# A nanobody against a Brumimicrobium DUF2147 protein

An aromatic residue, a strand phenylalanine ringed by nonpolar binder side chains, was the landmark of this site on a DUF2147 domain-containing protein from Brumimicrobium. All structures and outcomes here were computed predictions, and none was measured.

Target: MMSFFTFSQSIEGVWETYDDDSGELKSEVKIYIKNGKLYGKIIELHNLDVPLKDALCYLCTDYRKDKHVIGMEIITGLKKSGNDWKADDALLDPNNGKLYDATFWLINDDKLAVRGYVGWFFRTQYWVRK

Starting nanobody, numbered sequentially: QVQLVESGGGLVQPGGSLRLSCAASGFTGRIYLMAWFRQAPGKEREGVSWLEIDPDTATYVDSVKDRFTISRHNANNTVYLQMNMLKPEDTAIYYCAAAASSGRNSRFGLIVYWGQGTQVTVSS

The predicted pose of the binder on its target:
Amino acid sequence: MMSFFTFSQSIEGVWETYDDDSGELKSEVKIYIKNGKLYGKIIELHNLDVPLKDALCYLCTDYRKDKHVIGMEIITGLKKSGNDWKADDALLDPNNGKLYDATFWLINDDKLAVRGYVGWFFRTQYWVRK
Amino acid sequence: QVQLVESGGGLVQPGGSLRLSCAASGFTGRIYLMAWFRQAPGKEREGVSWLEIDPDTATYVDSVKDRFTISRHNANNTVYLQMNMLKPEDTAIYYCAAAASSGRNSRFGLIVYWGQGTQVTVSS
Repeated sequence: MMSFFTFSQSIEGVWETYDDDSGELKSEVKIYIKNGKLYGKIIELHNLDVPLKDALCYLCTDYRKDKHVIGMEIITGLKKSGNDWKADDALLDPNNGKLYDATFWLINDDKLAVRGYVGWFFRTQYWVRK
Repeated sequence: QVQLVESGGGLVQPGGSLRLSCAASGFTGRIYLMAWFRQAPGKEREGVSWLEIDPDTATYVDSVKDRFTISRHNANNTVYLQMNMLKPEDTAIYYCAAAASSGRNSRFGLIVYWGQGTQVTVSS
């Protein structure tokens, strides 16, 4: 019997990300749940400033340093807290190699809020389901 | 040149009201968040309220919820803090802060700018 209940699974899928200043499509991120935690990896890049072969995380300081951005895990082990998914140092920006504390929550089935923190300040992006 | 200019502080009796203003100018990148912080004598600076910009979404610490309102004028980059039912424990220097884009190559990077602060004193 197939289940039609999608609440616990509605955050999973492929999400399009956009530059929040220019509105350009930047990437596609596959989000999935593993052992009750949220993960995500970049599966596609769009509107690159460099050739695809050069899309590496040059500024990363961990195991991701100099690895290709396509296939890279950028969302690591967020825990569910009410309607939110949260963790410290769980969101990588491959462009600067920095990790951010993060909170993710669904606005609706097709719109995902992604918030990264710098201390008490934060920046929220909205990703759109592909 | 980036500036945050605060105004509206002063002396007020308990139960009174003040309206703080913060005018932001000189920003070349997008402002994502404006906020009010405060620092009482002998205490650490603490957040009071945050306003995400466009769409505007306000957040408050519990101790000021239902008494303070953060808002902005849609025609300029001026943020307000309406403070009602003021208590002596609200006495502090109030600081405006703005978090803006740190550059095109960062999805979550922010540069934080601070105003000089305005004194609010609640005393009988």

That phenylalanine was the target's F121, surrounded by binder L33, F37, A97, A99, L110, V112 and W114. Binder F108, in CDR3, lay against a second patch formed by target L91, Y100, V114, G116 and Q125. In CDR2, W50 hydrogen-bonded to the backbone of target W120, and E52 paired with target R115. A script chose substitutions, making each mutant from the best design so far, the incumbent.

## Y32->F and I111->T

The modelled interface improved with this pair, which was carried forward. In CDR1, F32 still packed against target D20 and R123, but gave up the tyrosine's hydrogen bonds to D21 and R123. Neither residue at CDR3 position 111 held a steady contact. Binder F108 gained packing on target L92 and D93, though nothing clearly explained the improvement.

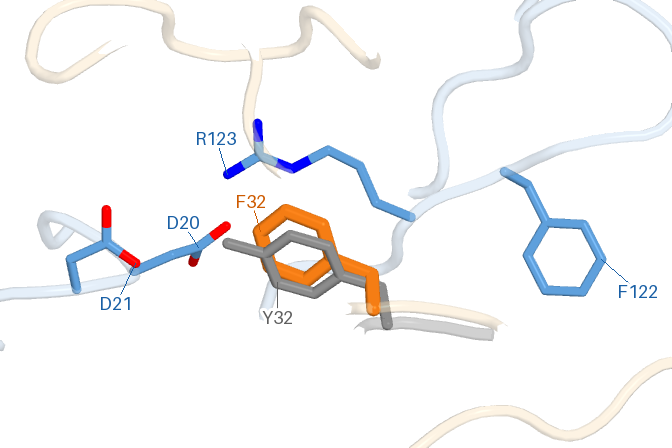
Y32->F beside target D20, D21, F122 and R123, with the old side chain gray, the new one orange and target residues blue. Throughout, dashed lines are the polar contacts of just the one model drawn; the text goes by what most predictions agree on, which may be fewer bonds.

## R30->S, L33->N and F108->L

These substitutions were computed to be unfavorable. In CDR1, S30 hydrogen-bonded to target D21 instead of the D20 backbone, and N33 traded packing on F122 for a backbone hydrogen bond. Binder F108 had reached target L91, L92, D93, Y100, Q125 and W127, whereas leucine kept only D93. That shrunken footprint was a plausible cost.

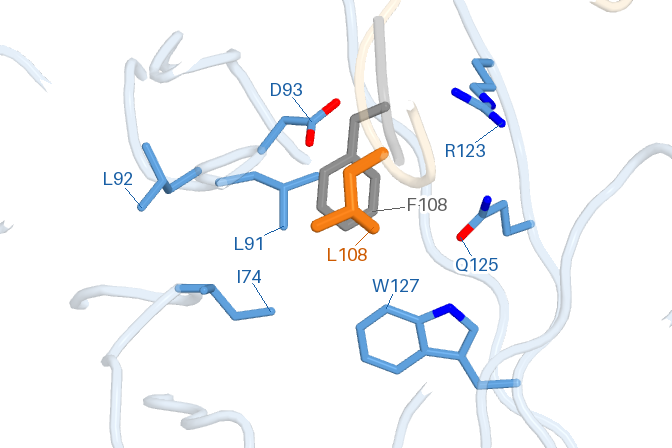
F108->L with target L91, L92, D93, Q125 and W127.

## R107->S and F108->W

By the model, this CDR3 mutant was less likely to bind. Serine removed a positive charge near target K26, but also the arginine's packing on K26, D93 and P94. Tryptophan reached target I74 and P94 while leaving L91, L92 and Y100, so extra bulk seemed to move the ring off its patch.

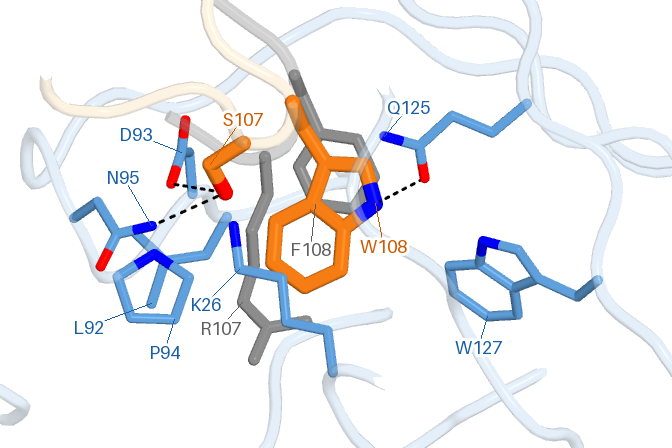
R107->S and F108->W with target K26, D93, P94, Q125 and W127.

## R30->S and A97->K

Here the modelled interface deteriorated sharply. S30 kept the hydrogen bond to the target's D20 backbone and added bonds to D21. K97, at the base of CDR3, still touched target F121, but framework W114 no longer did. A long, charged side chain probably suited that nonpolar cluster poorly.

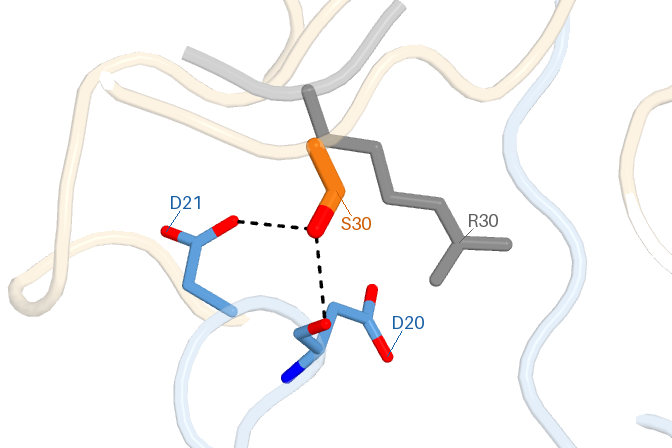
R30->S beside target D20 and D21.

## F32->Y and A99->L

The pair was computed to be unfavorable. Tyrosine packed on target D20 and R123 as phenylalanine had, without recovering its hydrogen bonds. In CDR3, L99 extended alanine's contact with target F121 to V118 and F122. However, the pose shifted and binder N105 lost its bonds to target D49 and N95, suggesting that the leucine had too little room.

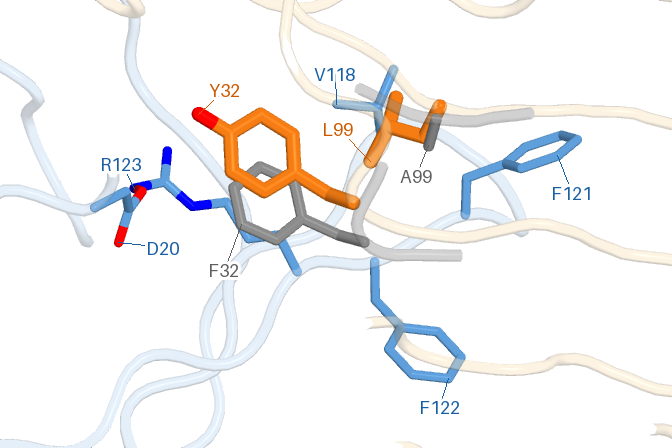
F32->Y and A99->L with target D20, V118, F121, F122 and R123.

## R107->A and F108->D

This mutant was much less likely to bind, by the model. A107 lay against target N95 and N96, without the arginine's backbone bonds to D93 and Q125. D108 left the phenylalanine's patch and only grazed target N96 and K98. A carboxylate would be a poor partner for that largely nonpolar surface.

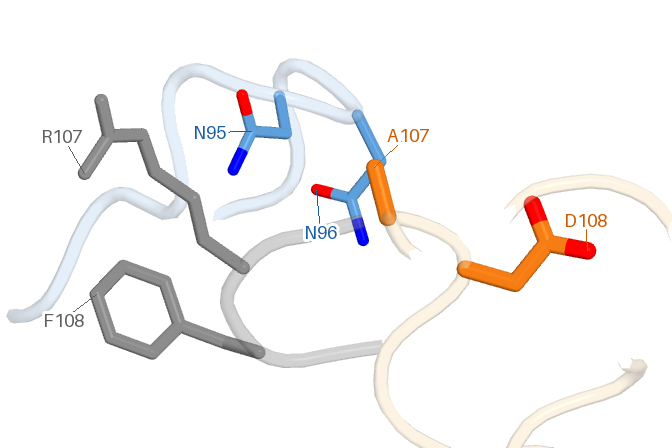
R107->A and F108->D near target N95 and N96, with the old binder laid onto the new pose.

## R107->P

On its own, proline was computed to be unfavorable. It lost the backbone bonds to target D93 and Q125 and settled against T17, V29, I42, I74 and W127. Binder R104 gained salt bridges to target D19 and E24, but E52 lost its hold on R115 and T124. In this background, the rigid residue apparently rearranged the loop at the expense of CDR2.

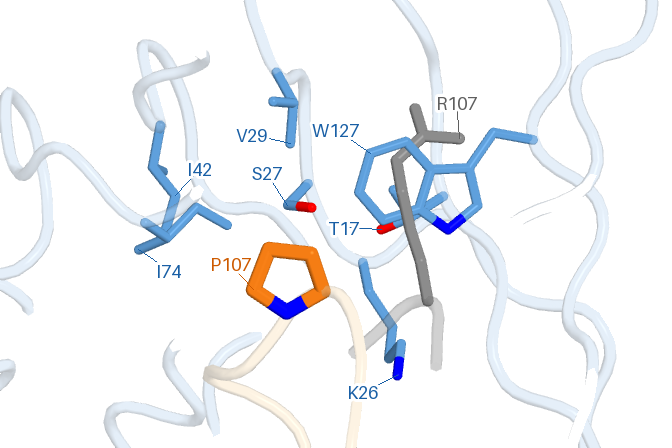
R107->P with target T17, V29, I42, I74 and W127, the old binder laid onto the new pose.

## G109->Y, L110->T and V112->T

The modelled interface deteriorated severely with these CDR3 substitutions. Y109 merely brushed target R123, where glycine had made a backbone hydrogen bond. T110 abandoned leucine's packing on target V118, F121, F122 and R123, while T112 stayed on F121. Crowding at 109 and lost nonpolar cover at 110 could both have contributed.

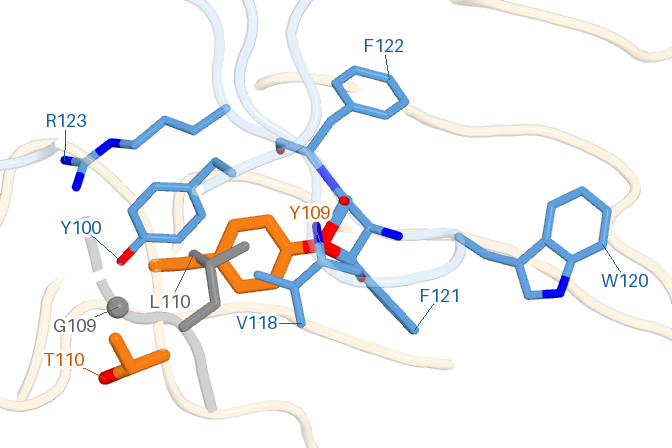
G109->Y and L110->T with target V118, F121, F122 and R123, the old binder laid onto the new pose.

## D56->G, S101->P and R107->P

Together these were computed to be favorable, and the mutant became the incumbent. CDR2 position 56 had no steady contact before or after. In CDR3, serine 101 had only skimmed target D21, whereas proline packed on R123. This time P107 rested on target D93 and Q125, with backbone bonds to R123 and Q125, and binder R30 gained salt bridges to D20 and D21. Since P107 alone had fared worse, one or both companions mattered, perhaps by reshaping the loops.

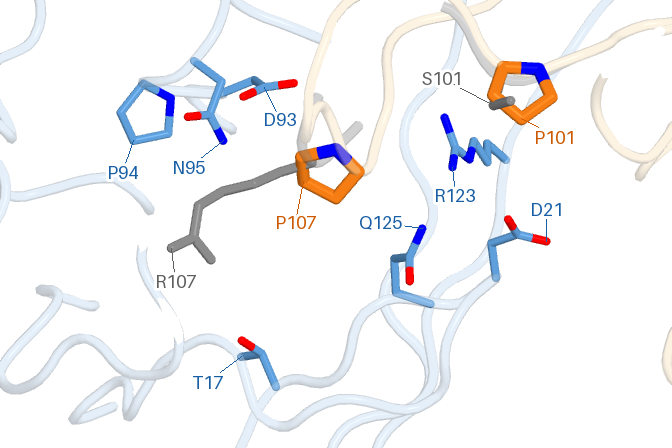
S101->P and R107->P with target D21, D93, R123 and Q125.

## S102->R

The modelled interface improved, and this substitution was kept. Serine and arginine at this CDR3 position both made only glancing contact with target R123, and binder S106 lost hydrogen bonds to target D93 and N96. The contacts did not explain the gain.

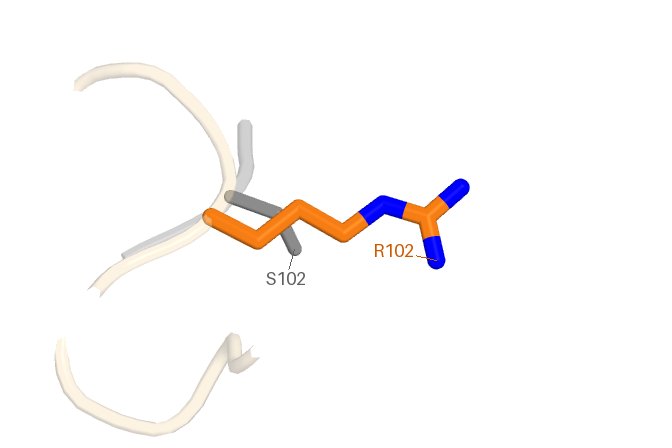
S102->R, with no target residue close enough to be drawn.

## L33->N, G109->D and L110->I

By the model, this mutant was less likely to bind. N33 hydrogen-bonded to the backbone of target F122, and D109 exchanged glycine's backbone bond to R123 for a salt bridge with K98. Both N33 and I110 lost the packing on target F121 that the leucines had supplied. The new polar contacts apparently could not compensate.

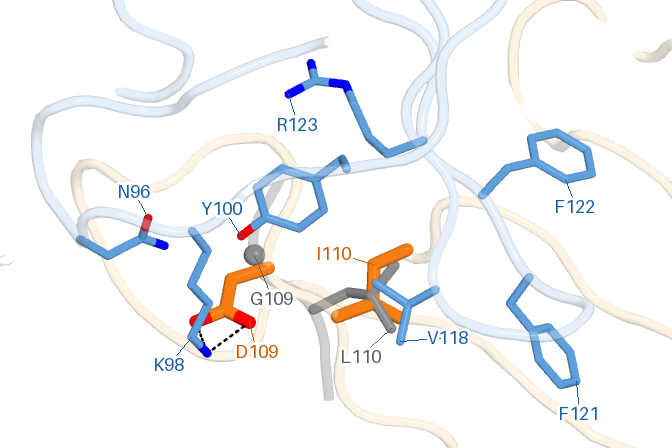
G109->D and L110->I with target K98, V118, F121, F122 and R123.

## L33->K, P101->T and L110->I

The combination was computed to be strongly unfavorable. No reliable pose emerged, so new contacts could not be read. The replaced leucines had packed on target F121 and F122, and the proline on R123. Putting a charge beside those aromatic rings was one possible cause.

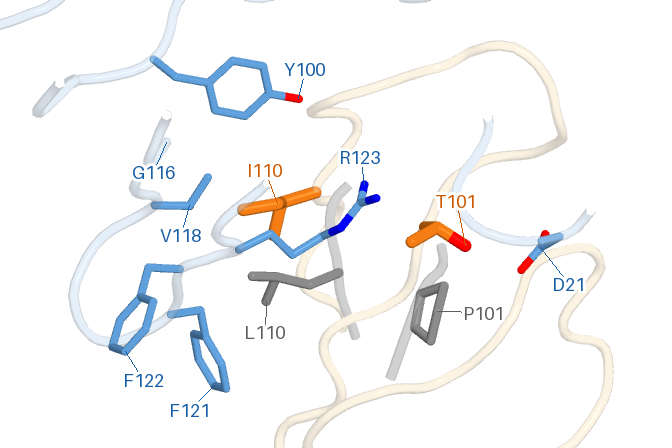
P101->T and L110->I with target V118, F121, F122 and R123.

## S106->L, F108->W and V112->I

A large deterioration of the modelled interface followed. L106 lost serine's backbone bond to target R123 and made only faint contacts around D93. W108 retained the phenylalanine's partners and added R123, and I112 stayed on target F121, but binder P101 came off R123. Three larger side chains may have overfilled the space around CDR3.

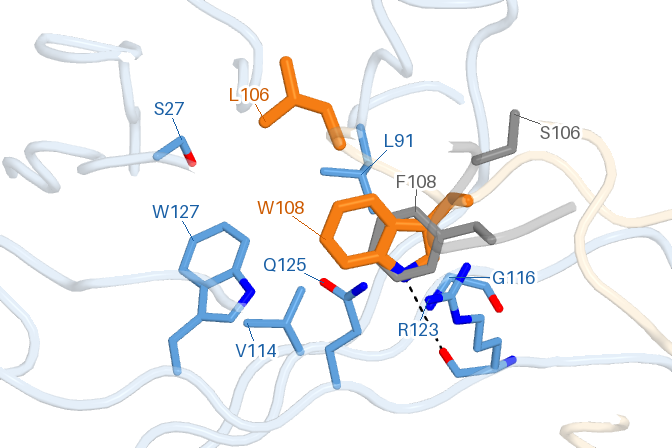
S106->L and F108->W with target L91, V114, G116, R123 and Q125.

## L33->H and F108->I

This pair left the nanobody far less likely to bind, by the model. H33 kept leucine's packing on target F121 and F122 and added a bond to the F122 backbone. I108 held L91 and touched D93, but lost Y100, V114, G116 and Q125. The pose shifted, and binder W50 lost its bond to target W120. A branched side chain probably could not replace the flat ring.

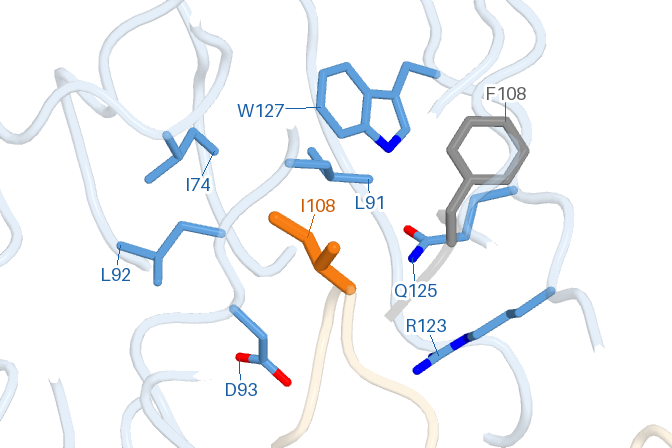
F108->I with target L91, D93, R123 and Q125, the old binder laid onto the new pose.

## L33->E, S106->W and V112->Y

These substitutions were computed to be very unfavorable, and the model could not place the nanobody with confidence. Binder L33 and V112 had packed on target F121, and S106 had bonded through the backbone to R123. Charge and bulk at such close quarters were plausible, untested explanations.

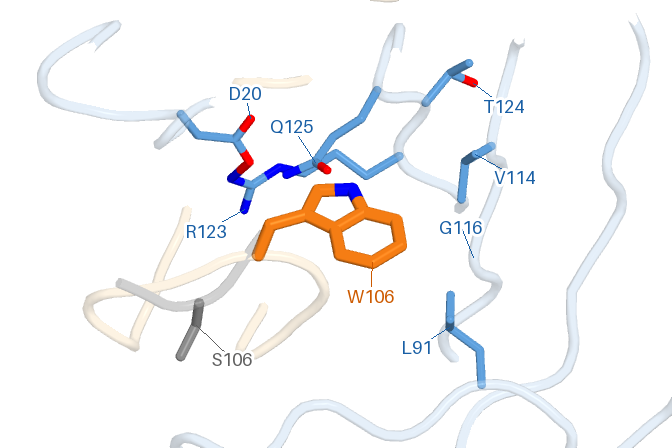
S106->W with target D20, R123, T124 and Q125.

## What the predictions favored

The best design carried Y32->F, D56->G, S101->P, S102->R, R107->P and I111->T. Its modelled interface was confident and much improved over the start.

Final nanobody: QVQLVESGGGLVQPGGSLRLSCAASGFTGRIFLMAWFRQAPGKEREGVSWLEIDPGTATYVDSVKDRFTISRHNANNTVYLQMNMLKPEDTAIYYCAAAAPRGRNSPFGLTVYWGQGTQVTVSS

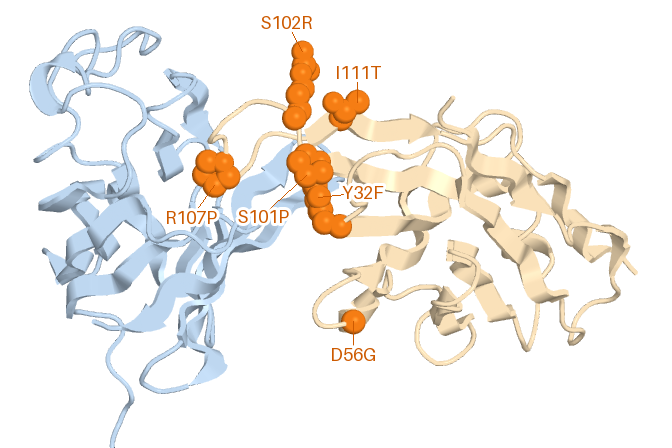
The final complex, with the target pale blue, the binder pale orange and side chains that differ from the start as orange spheres.

The predictions favored a nonpolar collar around target F121 and F122: leucines at binder 33 and 110, aromatics at 37, 50 and 114, valine at 112 and alanines at 97 and 99. At 108, phenylalanine suited the target's L91 and Y100 patch. Every mutant replacing it fared worse, although each carried other substitutions.

Along target R123 and Q125, the model preferred compact residues making backbone hydrogen bonds, namely binder S106, P107 and G109. That proline was favored only alongside G56 and P101. At the rim, the best design matched charges, with binder R30 on target D20 and D21, E52 on R115, and R104 on D49.

The changes to avoid, judged mostly from combinations, were charged or polar groups in the collar, bulk at 99, 106 or 109, and trading aromatic packing for a new hydrogen bond or salt bridge.